# Substitutions in a minibinder against a MazF family protein

The target is a MazF family transcriptional regulator from Actinomycetes.

Target sequence: MRQGQVWQFERDRPSKEDDPRTPYRVVVSADYRLPPERRWVLTVPIVSTLDVDTPVAVRLQPGDPVKGFIRADEVTRTYVPWLTGPVGMITVATLNALAAALRTEMDL

Starting binder sequence: MSEEELRKLFEQYGKDPEARKQIKEVFKEKSENNPDLTFFYAELLSIFGPEDEDVDEDEKEEFIDAAIEYLL

Structure prediction before any mutation:
């Protein structure tokens, strides 16, 4: 597991047809805080659509492993045994955009 | 700021609003040119936040050690 990887979280399955949730999450924790040393890591969810413009959503680009929007306002401690993957790695440009969105969210 | 000064601020983080404010200002300054420190601050808020139930003292201490290394 590495920072910026996309993993699947089996508990984030969409429950209804109009549910914007996806099983995909981006690992945010620094590499030294990742498995095997930790059972909990920070992730942000990827949603398929935005119901309203959020100032801290990052649109994924064609070079990224999946489609959708990263919600930087929904940082969550995530239980590592419920993650499967990796699916891929986000681009450096997307990771930098995520950092900028997180600065805005946290008022840095 | 010295390592000793930063460590004292981290040790007071949960108890002292002024310590939290000073640590935030350090991260705000240092993260302008280092995105890794933005991700570190997100981790700080998780480890020492209101949802920090079951985060043990060894995890907090390990984070403080790493954070000081990255800030200095």

Every structure and outcome here is a computational prediction, not an experimental measurement.

## Trial 1: P35M and Y41I

Both substitutions fall in the binder's helix 3, where P35 only grazes target N96 and A99, while Y41 rests against target M106 and L108.

The pair is predicted to be severely damaging, so the starting design remains the parent sequence. No reliable bound arrangement emerges. Isoleucine may cover the target's nonpolar side chains less well than a tyrosine ring, or proline may help shape the start of the helix, but the two effects cannot be separated.

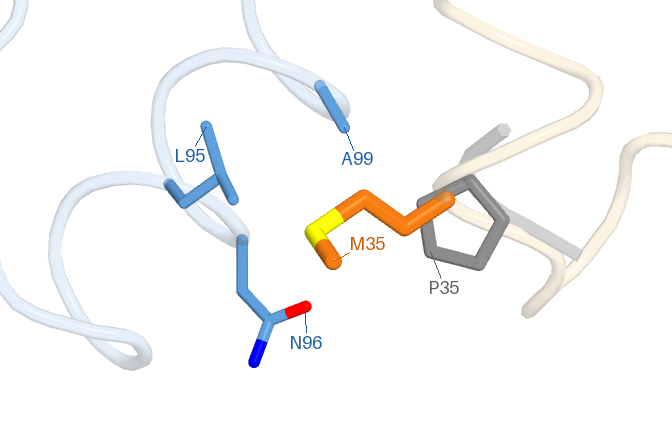
P35M near target L95, N96 and A99, with the old side chain in gray, the new one in orange and target residues in blue. These views use one predicted model apiece and draw its polar contacts as dashes; only those that persist from model to model count as bonds in the text.

## Trial 2: F63G

In the binder's helix 4, F63 lies against target R33.

Removing its side chain is predicted to weaken binding, and the parent sequence is kept. G63 makes only a faint contact with target Y32, and binder E59 no longer leans on target R38. An aromatic ring offers arginine a broad surface, so its loss probably matters, although glycine may also loosen the helix.

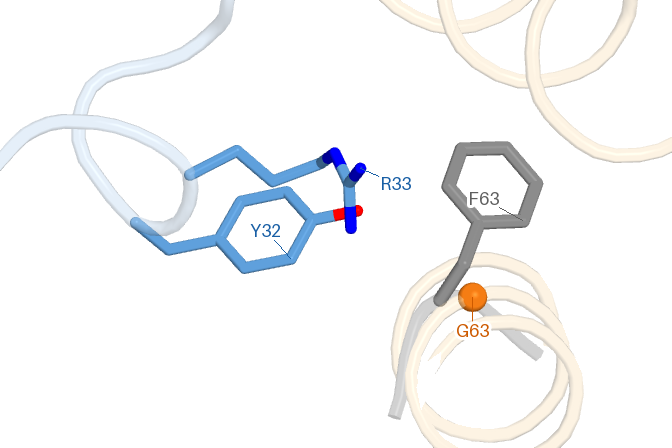
F63G beside target Y32 and R33.

## Trial 3: E43R and E59W

Binder E43, in helix 3, hydrogen-bonds to target S29, touches target L42 and forms a salt bridge with target R33. Binder E59, in helix 4, forms salt bridges with target R33, R38 and R77.

The variant comes out far behind in the prediction and is discarded. Its position on the target is too uncertain to read contacts from. Electrostatics is the likely cause, since the substitutions together remove two negative charges and add a positive one beside a cluster of arginines.

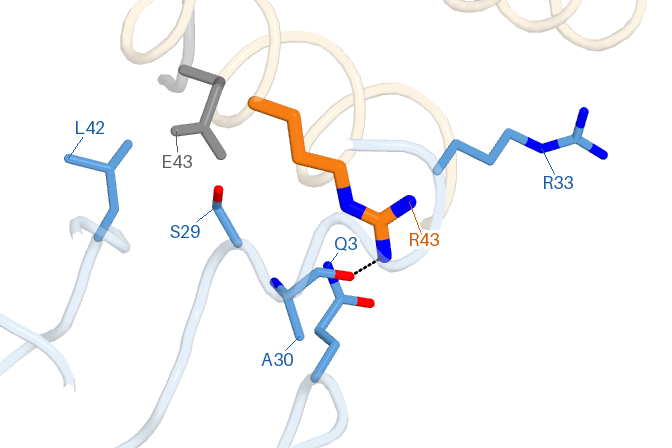
E43R among target Q3, S29, A30, R33 and L42.

## Trial 4: K28L and F39W

K28, in the binder's helix 2, contacts target L108. F39, in helix 3, sits in a largely hydrophobic pocket formed by target Q3, V28, L95, L98, A99 and L102.

The modelled interface deteriorates sharply, and neither substitution is kept. The binder has no dependable placement. Tryptophan may fit the pocket less well than phenylalanine, though a contribution from K28L cannot be excluded.

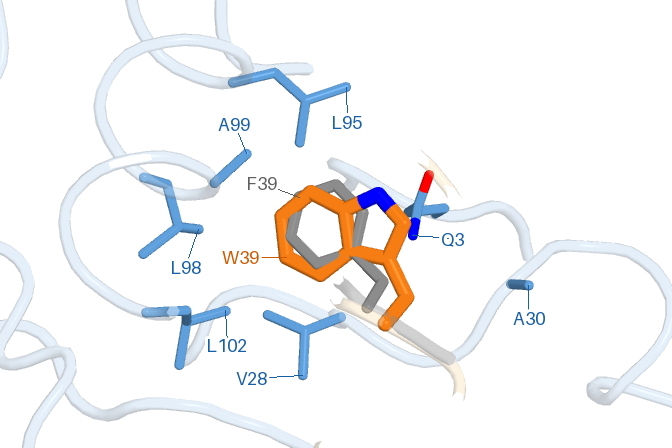
F39W with target Q3, V28, A30, L95, L98, A99 and L102.

## Trial 5: V55W

V55 lies in a binder loop and brushes target R77.

Tryptophan here is predicted to be damaging, leaving the parent sequence unchanged. W55 does settle against target R33 and R77, but binder E59 loses its salt bridges to both, and binder S46 loses contact with target R77. The large ring appears to compete for arginines that already have partners. A new contact can cost more than it brings.

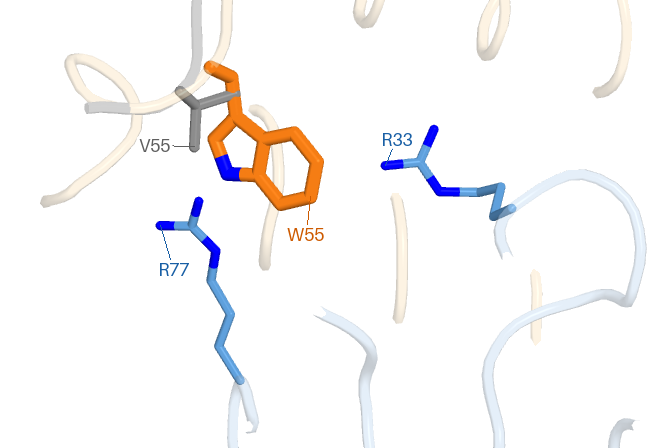
V55W next to target R33 and R77.

## Trial 6: K24W

Binder K24, in helix 2, lies against target D107 and forms a salt bridge with it.

The substitution is predicted to be tolerated, but it offers no clear gain and is not adopted. W24 hydrogen-bonds to the backbone of target D107, and binder K28 gains a hydrogen bond to the backbone of target L108. These bonds may offset the lost salt bridge, or that bridge may contribute little to begin with.

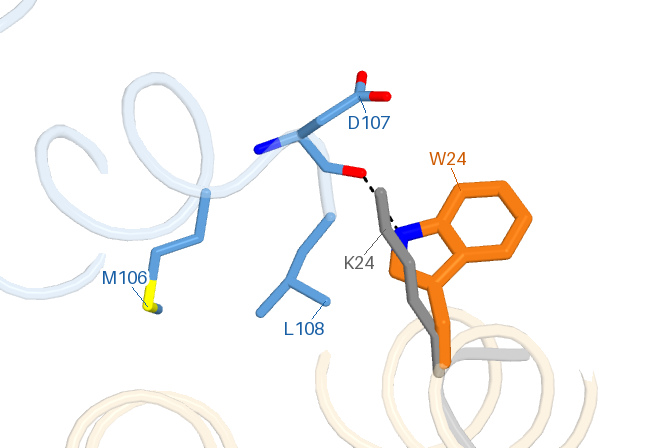
K24W near target M106, D107 and L108.

## Trial 7: S31D and F63I

S31, in the binder's helix 2, makes hydrogen bonds with target R103, including one involving backbone. Binder F63 supplies the ring against target R33.

Together these are predicted to weaken binding greatly, and the parent sequence stays. No convincing complex is obtained. Aspartate might seem a natural partner for arginine, but it may not reproduce serine's hydrogen-bond geometry. Isoleucine, like glycine earlier, lacks the aromatic face at position 63. Either could be responsible.

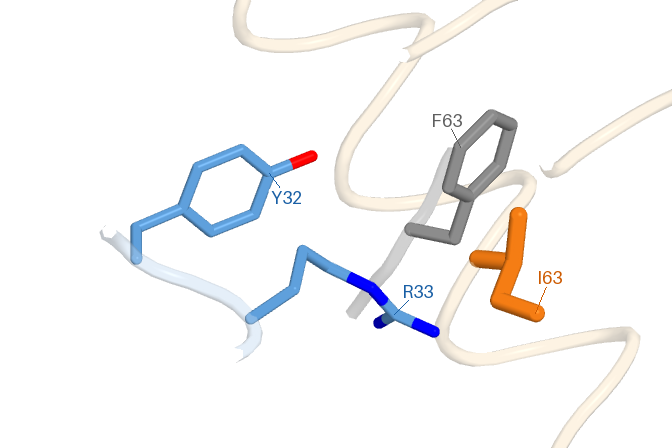
F63I beside target Y32 and R33.

## Trial 8: D36S and E59D

Binder D36, in helix 3, has only a marginal contact with target Q3. Binder E59 pairs with target R33, R38 and R77.

The variant comes out about level in the prediction and is not carried forward. S36 has no persistent target contact, while the shorter D59 keeps the salt bridges to target R33 and R38 but loses the one to R77. This suggests that negative charge at position 59 matters more than its full reach.

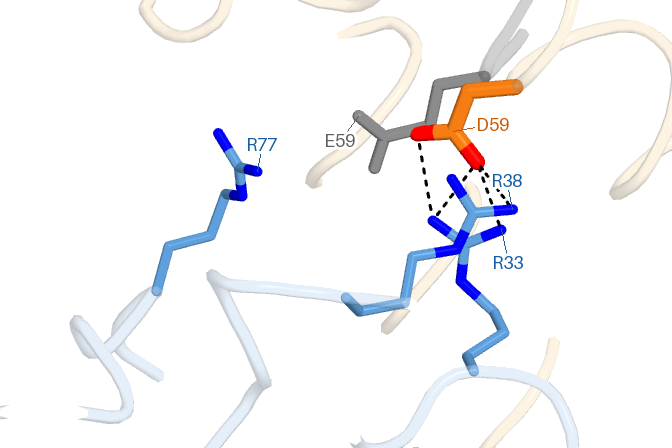
E59D with target R33, R38 and R77.

## Trial 9: F40M

F40, in the binder's helix 3, sits against target A30 and Y32.

The modelled interface improves, and the F40M variant becomes the parent sequence. Yet M40 loses the contact with target A30 and only skims Y32, so the contacts do not explain the gain. One possibility is that flexible methionine lets the surrounding interface settle more comfortably than a rigid ring does.

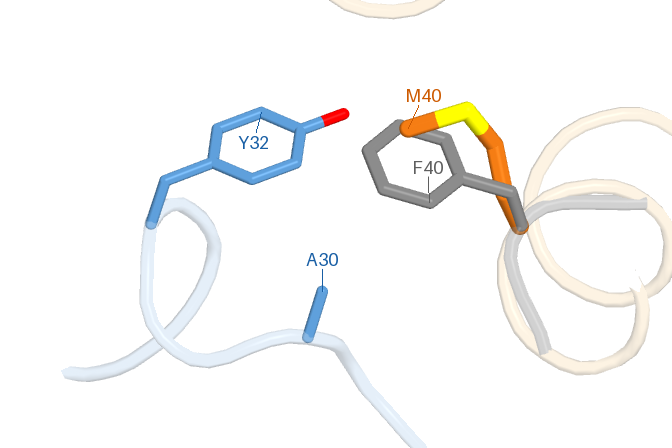
F40M near target A30 and Y32.

## Trial 10: T38D and A66F

Binder T38, in helix 3, nestles against target A99, L102 and R103. Binder A66, in helix 4, touches target Y32.

This combination is predicted to be highly damaging and is dropped. The binding geometry cannot be trusted. Although target R103 is nearby, aspartate would bring a charge against nonpolar A99 and L102, where shedding its water is costly. Phenylalanine might also fit poorly beside target Y32, and neither substitution is tested alone.

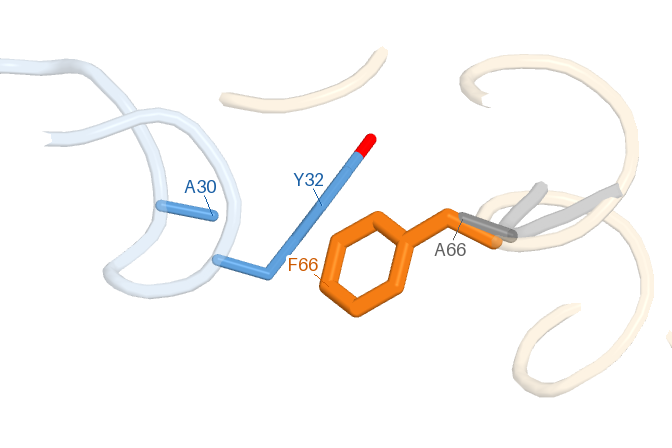
A66F near target A30 and Y32, with the variant laid onto the earlier design's pose.

## Trial 11: S31Y and F39A

Binder S31 hydrogen-bonds to target R103, and binder F39 occupies the pocket lined by target L95, L98, A99 and L102.

The prediction puts the variant far behind, so the parent sequence carries on. No credible docking arrangement is found. Alanine would leave much of the pocket empty, and tyrosine may disturb the close approach to target R103. The result fits a need for the original shapes, without showing which matters more.

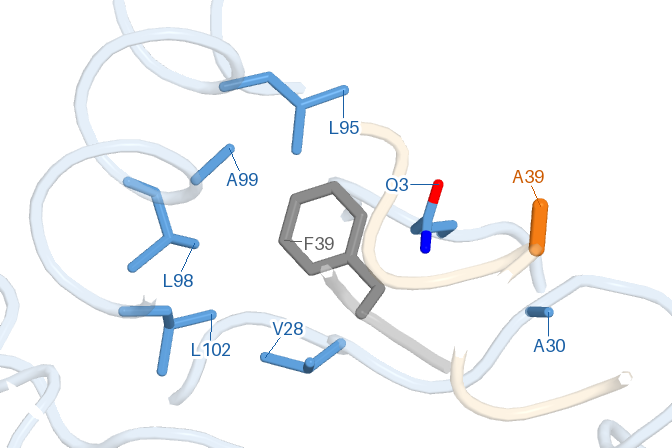
F39A among target Q3, V28, A30, L95, L98, A99 and L102, with the variant laid onto the earlier design's pose.

## Trial 12: S46D and A66H

S46, in the binder's helix 3, contacts target L42 and R77. Binder A66 touches target Y32.

The pair is predicted to be advantageous, and both substitutions join F40M in the new parent sequence. D46 stays against target L42 and gains a salt bridge and a backbone hydrogen bond with target R77. H66 keeps the contact with target Y32, which binder E62 now also touches. Meanwhile, binder F39 draws away from target V28, and binder E43 lies less closely against target R33 while keeping its salt bridge. Giving R77 an acidic partner is a plausible source of the gain, but histidine may share the credit.

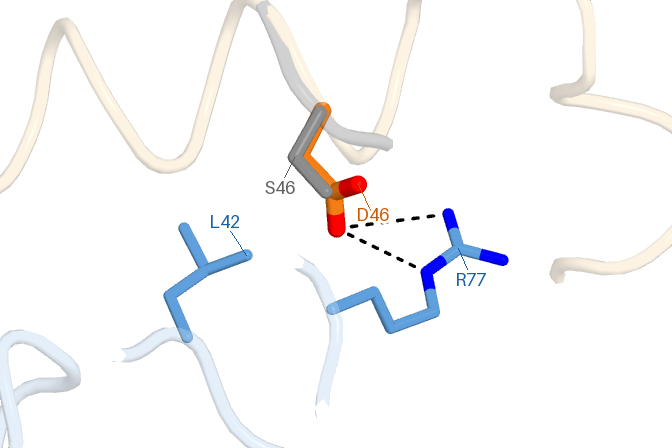
S46D beside target L42 and R77.

## Trial 13: F39W and E51Q

Binder F39 now contacts target Q3, L95, L98, A99 and L102. E51, in a binder loop, has a glancing contact with target R77.

The modelled interface deteriorates greatly, and the variant is set aside. W39 keeps the pocket contacts and adds target V28, while Q51 still just grazes target R77. Binder E43 moves back against target R33, but binder T38 loses target A99 and binder E62 loses target Y32.

These modest shifts do not readily explain so large a drop. Both trials containing F39W fare very poorly, suggesting that the larger ring strains the fit, although removing a negative charge near target R77 could also hurt.

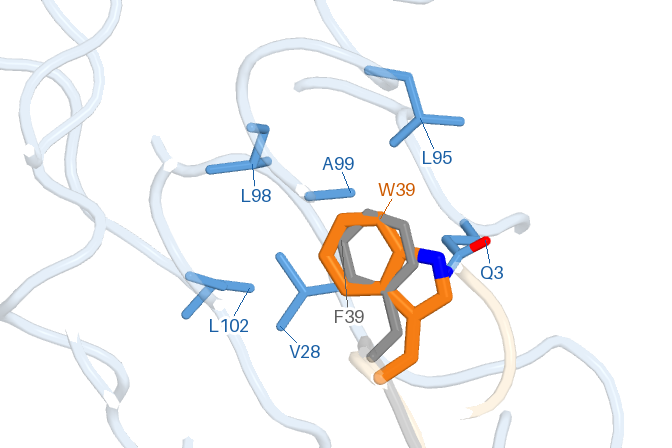
F39W with target Q3, V28, L95, L98, A99 and L102.

## Trial 14: Y41F and E59R

Binder Y41 lies against target M106 and L108, and binder E59 now forms salt bridges with target R33 and R38.

These substitutions are predicted to weaken binding and are not retained. F41 preserves the tyrosine's contacts, and binder F39 regains target V28. R59, however, loses the salt bridges and puts a positive charge close to target R38. Charge reversal is the likelier cause, consistent with the tolerance of aspartate here and the poor showing of the variant containing E59W.

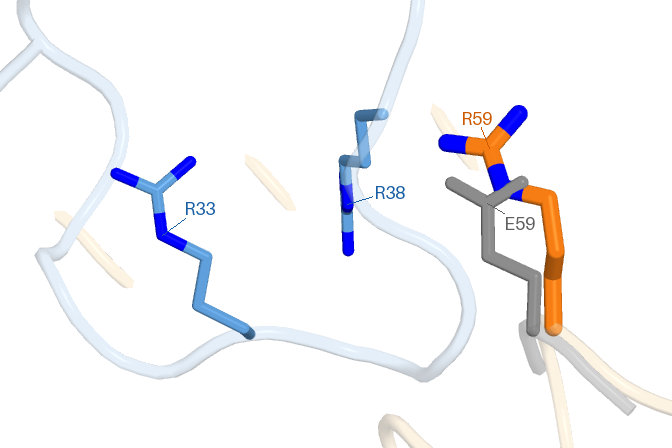
E59R near target R33 and R38.

## Trial 15: E43V and L45R

In the binder's helix 3, E43 touches target S29 and L42 and forms a salt bridge with target R33, while L45 rests on target M106.

The variant comes out behind in the prediction, so the parent sequence is unchanged. V43 contacts target R33 and L42 but cannot form a salt bridge, and R45 still reaches target M106. As with E43R, losing the acid probably hurts. Placing charged arginine against nonpolar methionine may add to the cost.

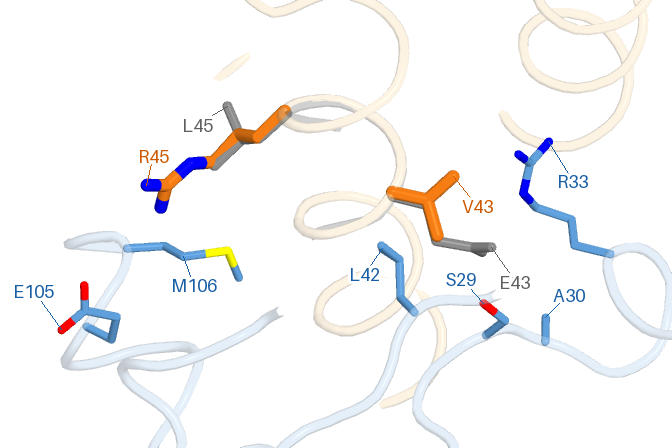
E43V and L45R with target S29, A30, R33, L42, E105 and M106.

## Trial 16: A42L and D52N

Binder A42, in helix 3, touches target M106. D52, in a binder loop, has no lasting contact with the target.

The pair is predicted to be tolerated, with no clear advantage, and is not adopted. The binder's new L42 reaches target V28, L42, V75, L102 and M106, and binder N52 meets target R77. Binder F39 regains target V28, while binder E43 leans on target R33 instead of target L42. There seems to be room for leucine, but the added contacts bring no net gain, perhaps because losing a negative charge near target R77 offsets them.

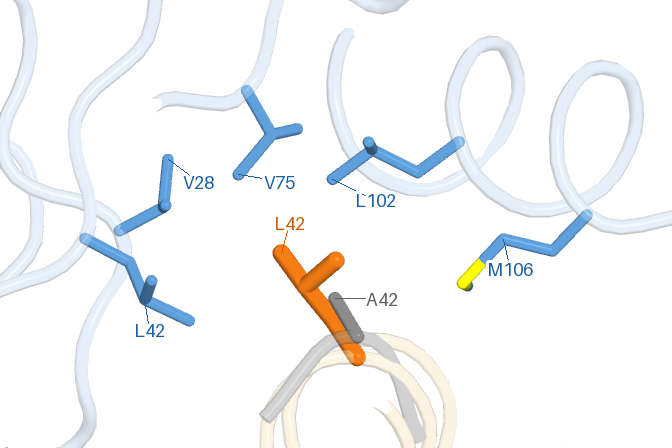
Binder A42L among target V28, L42, V75, L102 and M106.

## The resulting design

The best design overall comes from trial 12 and carries F40M, S46D and A66H. Its interface is modelled with confidence, and it comes out ahead of the starting design in the prediction.

Final binder sequence: MSEEELRKLFEQYGKDPEARKQIKEVFKEKSENNPDLTFMYAELLDIFGPEDEDVDEDEKEEFIDHAIEYLL

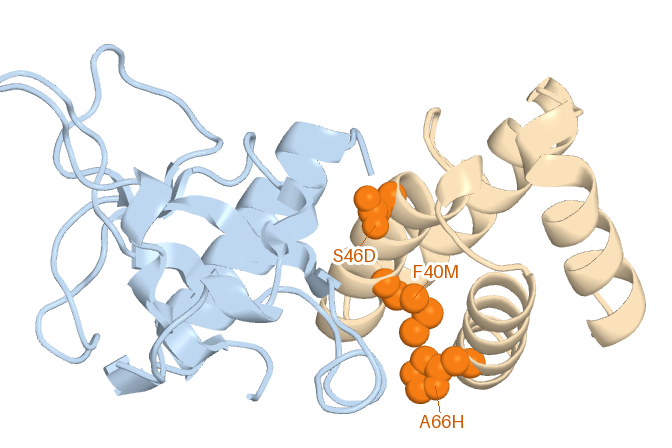
The whole final complex, with the target in pale blue, the binder in pale orange and the side chains that differ from the start as orange spheres.

## What this target wants from a binder

The predictions favor a binder whose helix 3 serves both a hydrophobic surface and an arginine cluster. On the hydrophobic side, they favor keeping binder F39 in the pocket around target L95, L98, A99 and L102, with uncharged T38 alongside. An aromatic residue at binder position 41 and leucine at 45 suit target M106 and L108, and binder S31 suits target R103. These preferences come from paired substitutions, so each is provisional.

At the arginine cluster, the predictions favor acidic binder side chains: E43 for target R33, D46 for target R77, and glutamate or aspartate at 59 for target R33 and R38, supported by E62. They also favor keeping the ring of binder F63 against target R33. Near target Y32, methionine is preferred to phenylalanine at binder position 40, and histidine is accommodated at 66. Binder positions 24 and 42 appear more permissive.

The predictions argue against removing or reversing the charges at binder positions 43 and 59, shrinking or enlarging F39, and adding loop bulk that displaces salt bridges. They reward matching charge and shape more reliably than simply touching more of the target.